Designing a minibinder for a putative pre-16S rRNA nuclease

The surface this binder covers on its target, a putative pre-16S rRNA nuclease from Chloroflexota, runs along a helix near the C-terminus and spreads onto neighbouring strands and loops. It mixes hydrophobic side chains with acidic and basic ones. The binder has 68 residues, arranged as two helices joined by a loop.

Target sequence: MRELAIADTGRLLGVDYGDARIGLAISDPTGTIATPIEAIKAAGLADAENISKIATEIEARGIVVGLPLSLDGSQGLAARKVNAFCARLRKTTDLQVIAWDERMTTVAAHSLLRAAGKSPSKARGKERGKIDSASAAIILDSYMQSISNKH

Starting binder sequence: SKAALRAELERLKQQNIGHRKLLRVLIKGARRNGLEDDPDFRGAFHYFYDKVMANNAKMKRTIEKLQQ

A model of the two together, with the target as the first chain:
């Protein structure tokens, strides 16, 4: 993976690639703040063109796509799908495409979710899109932090 | 001073690290367990999401002051 073409100026587009929805985020021009933007519905092979159009519309200088590796670094089906998407995206745009590995522990969150009682509640599709785009913003922010911490 | 503003910006970045890590863990856990519609997850998600967005607004103002 090459990082040097994504400079410290100009906007970045963050992408959380999923089977049903694609979460999106945009950085400010200084590469400091990642902000979620409206998620889009996944459209299979058309996703690379759709994401390339969005990157052009926001004048992005690079695209950062989350790579969902397992905690031990191994690739599962989701990671392979992301890598295939990135390959198609690189053929569709001249922008640099970074597959960004951000692994995390899940122990504390599982404990919190499992301990909670529940009330039945119906969620709407826009709510899931907000979750997806928040995930994209987290991915993008992690990448931006990694390149600023090289001091 | 600009040094004080840069220190404040770094402090705000650090405050977000915990919230963002927990949000990431919550989202990944909810997706794996089919709990994205669960009201307890939604409550926790919105709590940390709002904290991150408020902190981003503070960071934006700090960056604007640094550019003056």
């Amino acid at each position: 993976m090459r990082e040097l073409a994504i400079a410290d100026t100009g906007r970045l587009l963050g992408v959380d690639y999923g089977d049903a929805r694609i979460g999106l985020a945009i950085s400010d021009p200084t590469g400091t703040i990642a902000t979620p933007i409206e998620a889009i519905k996944a459209a299979g092979l058309a996703d690379a063109e759709n994401i390339s159009k969005i990157a052009t519309e926001i004048e992005a200088r690079g695209i950062v796509v989350g790579l969902p590796l397992s905690l031990d670094g191994s690739q599962g089906l989701a990671a392979r799908k992301v890598n295939a998407f990135c390959a198609r995206l690189r053929k569709t745009t001249d922008l640099q495409v970074i597959a960004w590995d951000e692994r995390m522990t899940t122990v504390a969150a599982h404990s919190l979710l499992r301990a909670a009682g529940k009330s039945p509640s119906k969620a709407r599709g826009k709510e899931r899109g907000k979750i997806d785009s928040a995930s994209a913003a987290i991915i993008l922010d992690s990448y931006m932090q990694s390149i600023s911490n090289k001091h | 001073s600009k040094a004080a503003l840069r220190a404040e910006l770094e402090r705000l970045k650090q405050q977000n690290i915990g919230h963002r890590k927990l949000l990431r863990v919550l989202i990944k856990g909810a997706r794996r367990n089919g709990l994205e519609d669960d009201p307890d997850f939604r409550g926790a998600f919105h709590y940390f999401y709002d904290k991150v967005m408020a902190n981003n607004a503070k960071m934006k103002r700090t960056i604007e002051k640094l550019q003056q």

Nothing here is measured at the bench: the structures are computed, and every outcome is judged from those predictions. Each step mutates the working design, meaning the best binder so far, and target residues are always identified as the target's.

What happens with I27L in helix 1 and D40W in helix 2?

Result: Predicted affinity decreases, and the starting binder stays. I27 rests against target I131 and S135, while D40 only grazes target A116, G117 and K118. The mutant cannot be placed reliably on the target, so its contacts offer no explanation.

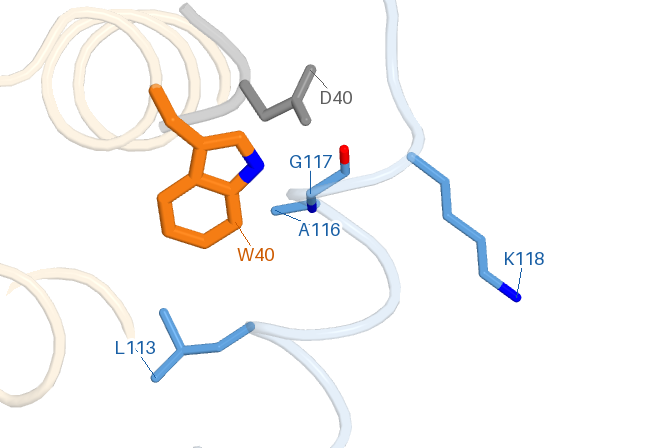
D40W near target L113, A116, G117 and K118, with the old side chain gray, the new one orange and target residues blue. In every panel, a dashed line is a polar contact in that particular model; the text goes by what most predictions agree on, which may be fewer bonds.

How does the binder fare with E36L in the loop and H46N in helix 2?

Result: Predicted affinity holds steady, and neither mutation is kept. Leucine still touches target R128, but gives up the salt bridge from E36 to target R21, along with a like-charge pairing with target D132. N46 loses the histidine's hydrogen bond to target E127. These polar contacts may be worth little, or losses and gains may cancel.

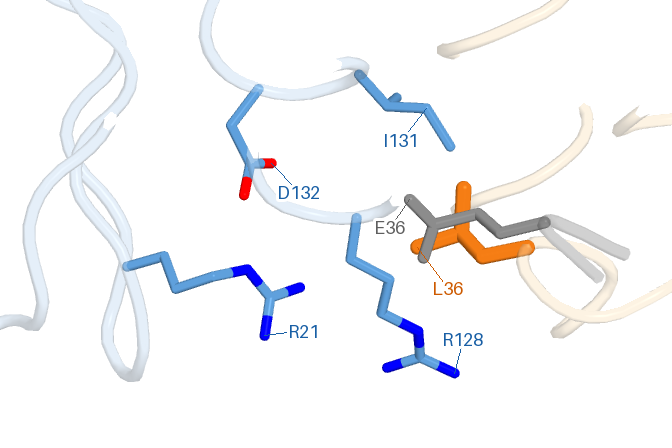
E36L beside target R21, R128, I131 and D132.

What about V25A and R31Q, both in helix 1?

Result: There is little change in predicted affinity, so the working design stands. The small alanine largely withdraws from target M104 and A109. Q31 replaces salt bridges to target D16 and D132 with a hydrogen bond to the latter, which may partly compensate.

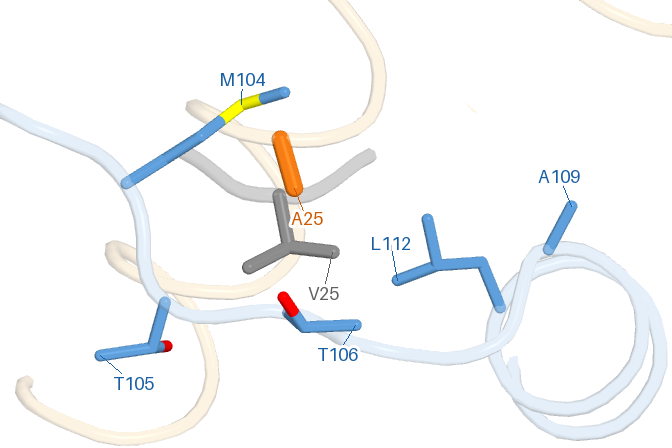
V25A near target M104, A109 and L112.

What do R20F and L22E do to helix 1?

Result: Predicted affinity increases greatly, and this variant becomes the working design. F20 gives up the arginine's salt bridge to target D141, but still lies against target I138 and D141 and now reaches target A137. An aromatic ring plausibly suits this partly hydrophobic patch, although the step does not separate the mutations. E22 loses the leucine's contact with target L112. Elsewhere, binder K13 meets target T32, and binder N56 gains a hydrogen bond to target T35.

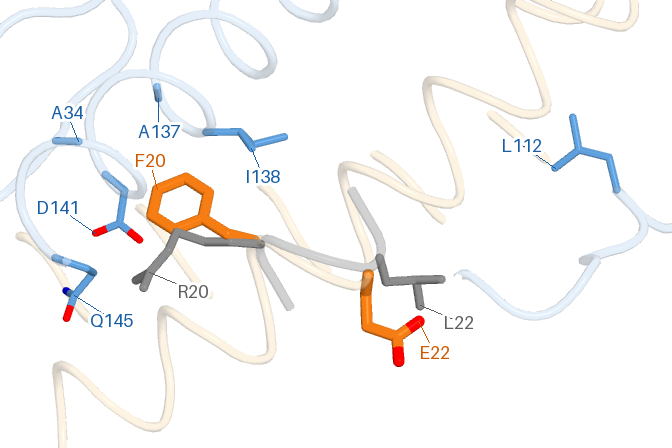
R20F and L22E with target L112, A137, I138 and D141.

What follows from I17R in helix 1 and R42T in helix 2?

Result: Predicted affinity is about the same, and the pair is set aside. Either side chain at position 17 touches target Q145. T42 removes a positive charge near target R128 but also loses contact with target E127, possibly an even trade.

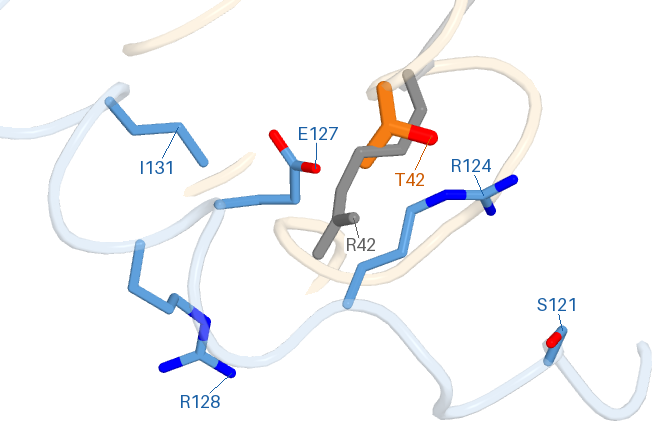
R42T near target R124, E127 and R128.

How do E36M in the loop and M53T in helix 2 compare with the working design?

Result: They decrease predicted affinity and are dropped. M36 keeps the glutamate's contact with target I131 but leaves target R128. M53 lies across target T35 and P36, whereas the shorter threonine finds no stable partner. That lost packing is a plausible cause, though either mutation could contribute.

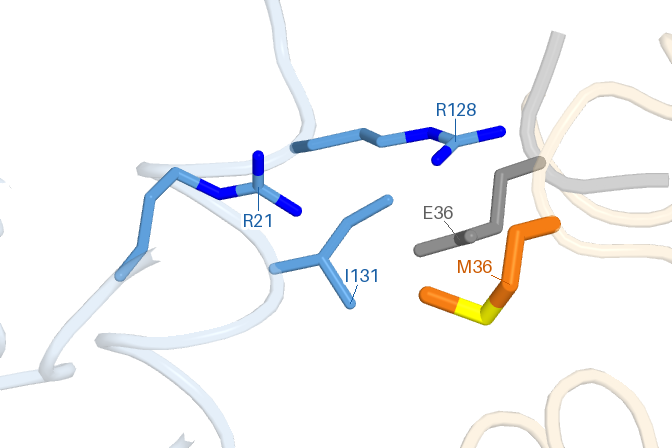
E36M beside target R21, R128 and I131.

What if R42T is paired with R6K, early in helix 1?

Result: This step leaves predicted affinity essentially unchanged and is not adopted. K6 loses the arginine's salt bridge to target E3 and its hydrogen bond to the backbone of target L4. Position 42 shifts from target E127 to target R124. New contacts, including those of binder L26 and F41 with target L113, may offset the losses.

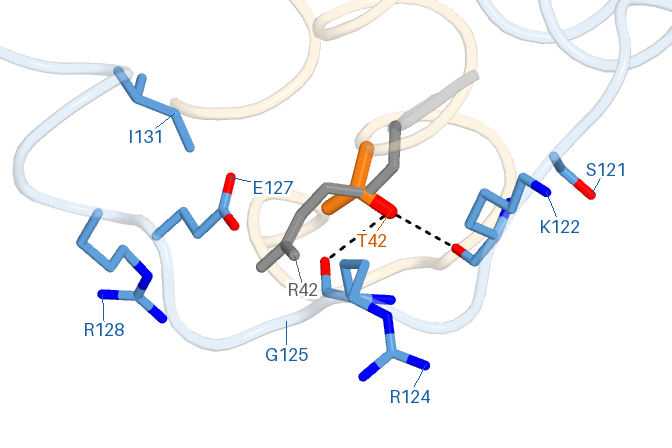
R42T with target S121, R124, E127 and R128.

What is the effect of K13Q in helix 1 with I63S near the end of helix 2?

Result: Predicted affinity decreases sharply, and both are discarded. I63 nestles against target T32 and I33, a contact that the small, polar serine cannot maintain. Q13 only brushes target T32, where the lysine packs. Both mutations loosen the same target loop, which suggests that covering it matters.

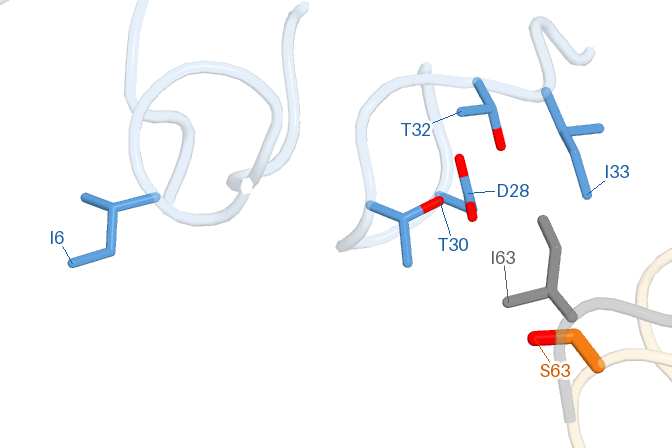
I63S near target D28, T30, T32 and I33.

How does the design respond to R42L and F48H in helix 2?

Result: Predicted affinity increases, and both join the working design. L42 leaves target E127, removes the charge near target R128 and just grazes target I131. Neither residue at position 48 has a lasting target contact. Elsewhere, binder I27 gains target S135 and binder Y49 gains target K130. Charge relief is an incomplete explanation, since the R42T variants also remove that charge without benefit, so the cause remains uncertain.

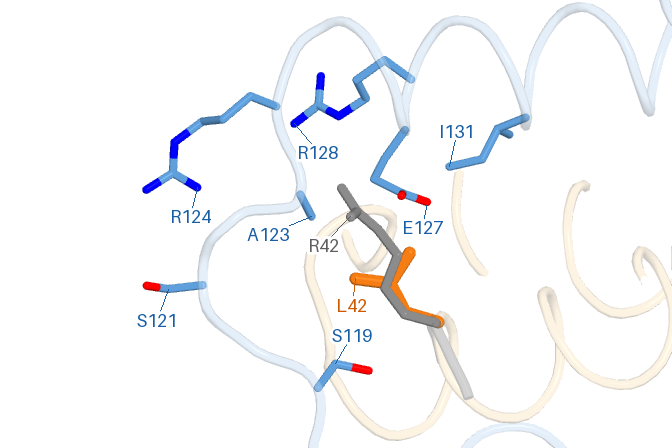
R42L near target E127, R128 and I131.

What happens when F20L in helix 1 accompanies E36L in the loop?

Result: A large decrease in predicted affinity leaves the working design as it is. L20 still touches target I138 and D141 but no longer reaches target A137. L36 keeps target R128 and adds target I131. Because E36L is tolerated in an earlier pairing, the loss of the ring is the likelier cause.

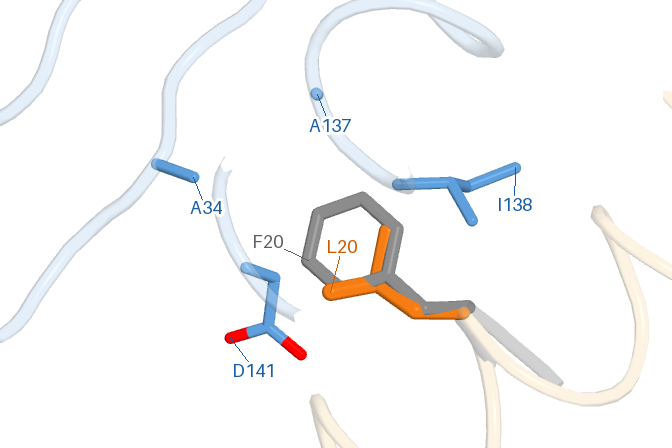
F20L beside target A34, A137, I138 and D141.

What comes of V25I in helix 1 and Y49E in helix 2?

Result: Predicted affinity decreases, so neither is carried forward. Y49 lies against target P36, K130 and A134, while glutamate only skims the first two and forms no salt bridge with the lysine. I25 also has less contact with target V107 than valine does. Lost packing at either site could be responsible.

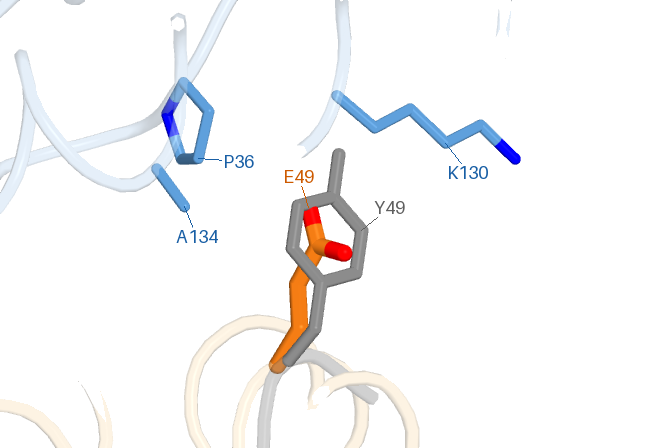
Y49E near target P36, K130 and A134.

And Y49F with M59K, both in helix 2?

Result: The pair decreases predicted affinity steeply and is dropped. F49 keeps target P36 and A134 but, lacking the hydroxyl, loses target K130. K59 retains the methionine's contact with target I33 and adds a hydrogen bond to the backbone of target T32. However, binder K13 leaves target T32, and binder N56 loses its bond to target T35. A charge beside the hydrophobic target I33 may unsettle this region.

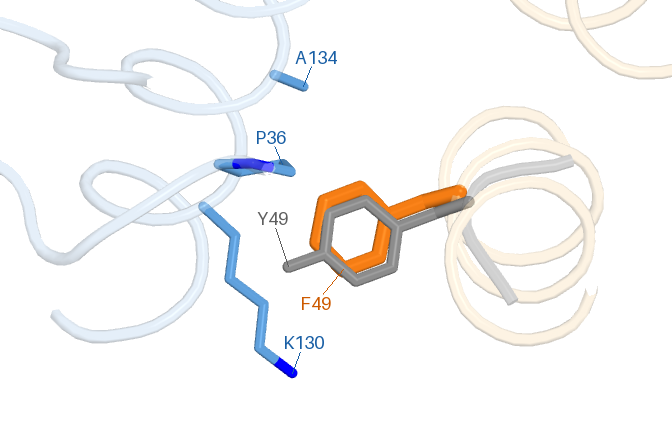
Y49F with target P36, K130 and A134.

How does Y49E fare alongside M59Q?

Result: Predicted affinity decreases greatly, and the working design stays. E49 again loses most of the tyrosine's packing, while Q59 still touches target I33. The drop is larger than with Y49E and V25I, hinting that position 59 prefers a nonpolar side chain even when a polar one can reach.

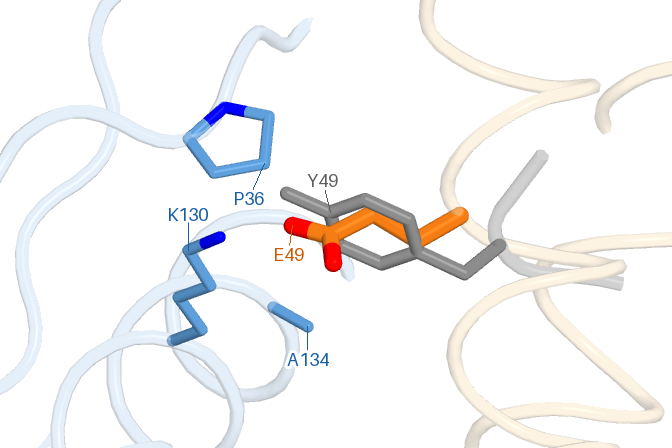
Y49E beside target P36, K130 and A134.

What does F20L do together with D40E in helix 2?

Result: There is a large decrease in predicted affinity, and neither is kept. L20 again misses target A137, and binder I27 slips from target S135. E40 loses only a faint touch on target L112. Similar drops with different partners point to F20L, although it is never tested alone.

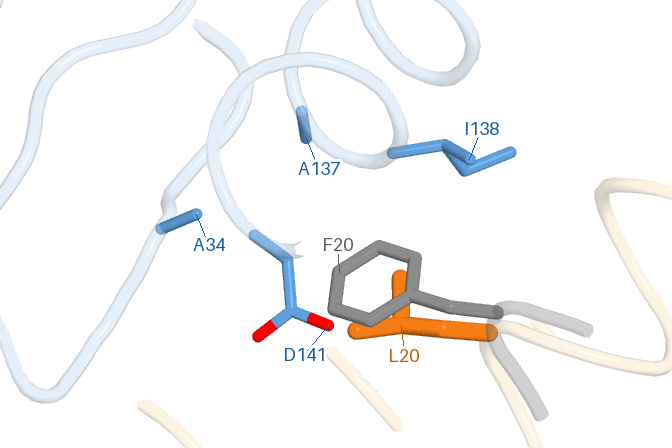
F20L with target A34, A137, I138 and D141.

What about P39L and G43S, at the start of helix 2?

Result: Predicted affinity barely moves, so the working design is unchanged. L39 rests on target S121, whereas proline only brushes target S119, and position 43 makes no steady contact either way. Extra contact at this edge appears to add little.

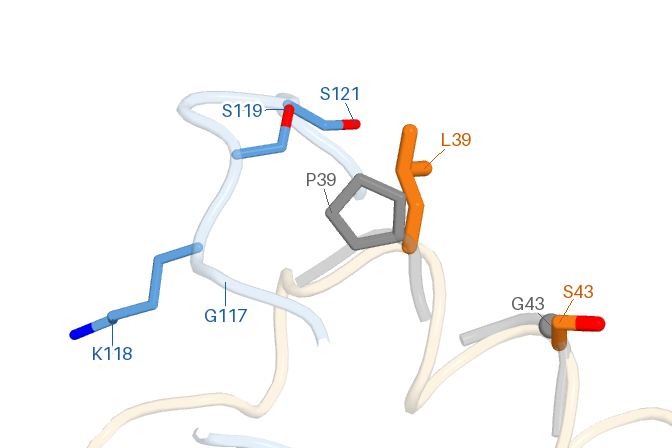
P39L and G43S near target G117, K118, S119 and S121.

Where do K13A in helix 1 and E36D in the loop lead?

Result: Predicted affinity decreases, and the pair is set aside. Alanine loses the lysine's contact with target T32. D36 forms a salt bridge with target R128, but binder D37 loses its own bridge to that residue. The bridge seems merely to change hands, leaving nothing to repay the lost packing.

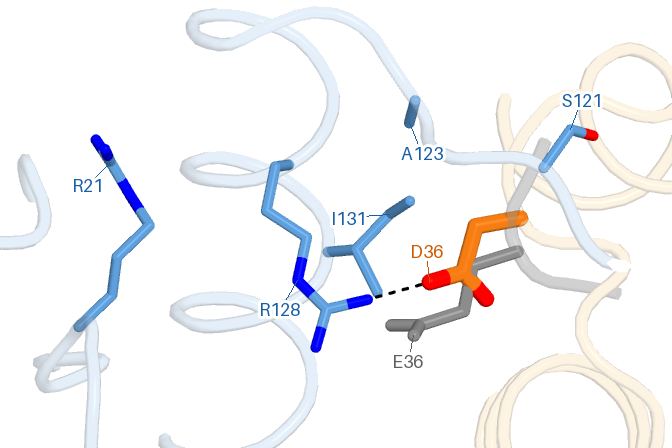
E36D beside target R21, R128 and I131.

How do D40F and N56S in helix 2 affect the design?

Result: Predicted affinity decreases sharply, and both are discarded. N56 touches target I33 and hydrogen-bonds to target T35 and the backbone of target A34, while the shorter serine hardly reaches this stretch. F40 finds target P120, and binder P39 and H46 gain hydrogen bonds to target S121. The new contacts may fail to replace the asparagine's, or may themselves reflect an unfavorable shift.

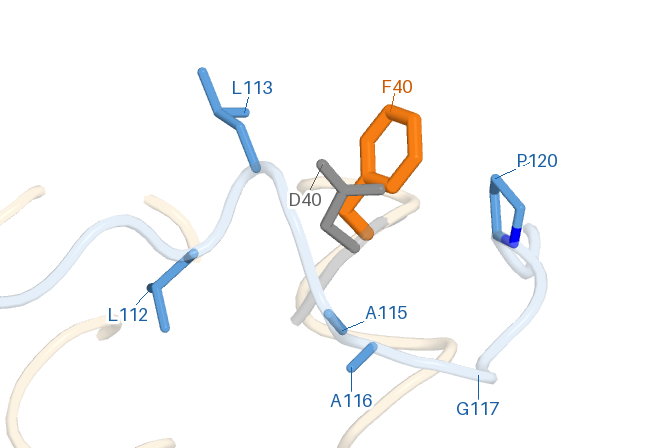
D40F near target L112, L113, A116 and P120.

What happens with P39I and H46D in helix 2?

Result: Predicted affinity stays level, and neither is adopted. I39 only grazes target S121. D46 trades the histidine's hydrogen bond to target E127 for a salt bridge with target K130, but now carries a negative charge close to that glutamate, so attraction and repulsion may balance.

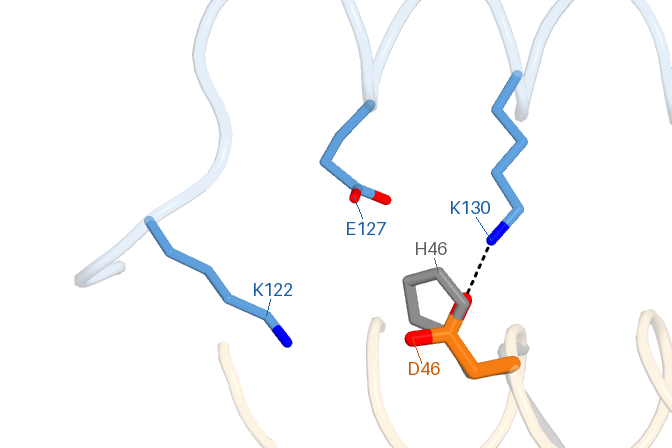
H46D with target K122, E127 and K130.

The best design overall carries R20F, L22E, R42L and F48H, and its predicted affinity is far higher than that of the starting binder.

Final binder sequence: SKAALRAELERLKQQNIGHFKELRVLIKGARRNGLEDDPDFLGAFHYHYDKVMANNAKMKRTIEKLQQ

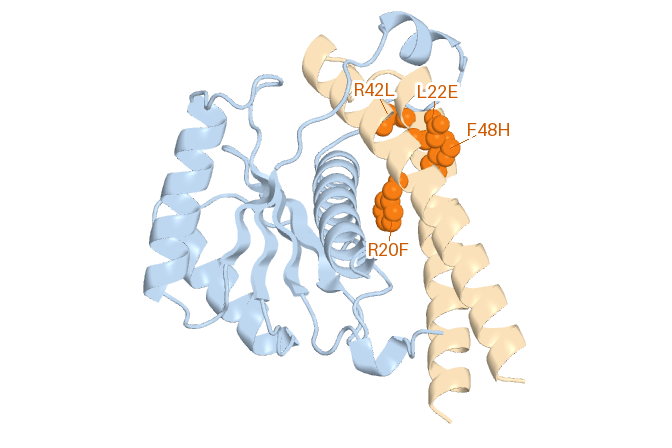
The whole final complex, with the target pale blue, the binder pale orange and side chains that differ from the start as orange spheres.

What does this target want from a binder?

The predictions favor aromatic rings along the target helix: phenylalanine at binder position 20, against target A137, I138 and D141, and tyrosine at 49, against target P36, K130 and A134. Along target residues 32 to 36, they favor a hydrogen-bonding asparagine at binder position 56, sizeable nonpolar side chains at 53, 59 and 63, and lysine at 13. Since the mutations come in pairs, each preference is an inference.

Binder I27, F41 and F45 cover target I131 in the model, although the two phenylalanines are never varied. Leucine at 42 with histidine at 48 is favored for unclear reasons, while binder positions 6, 17, 31, 39, 43 and 46 appear tolerant of the substitutions tried.

The predictions argue against replacing the ring at 20 with leucine, putting an acid at 49, making 59 polar, or shortening 53, 56 or 63. On this surface, they tend to reward close packing more than added salt bridges.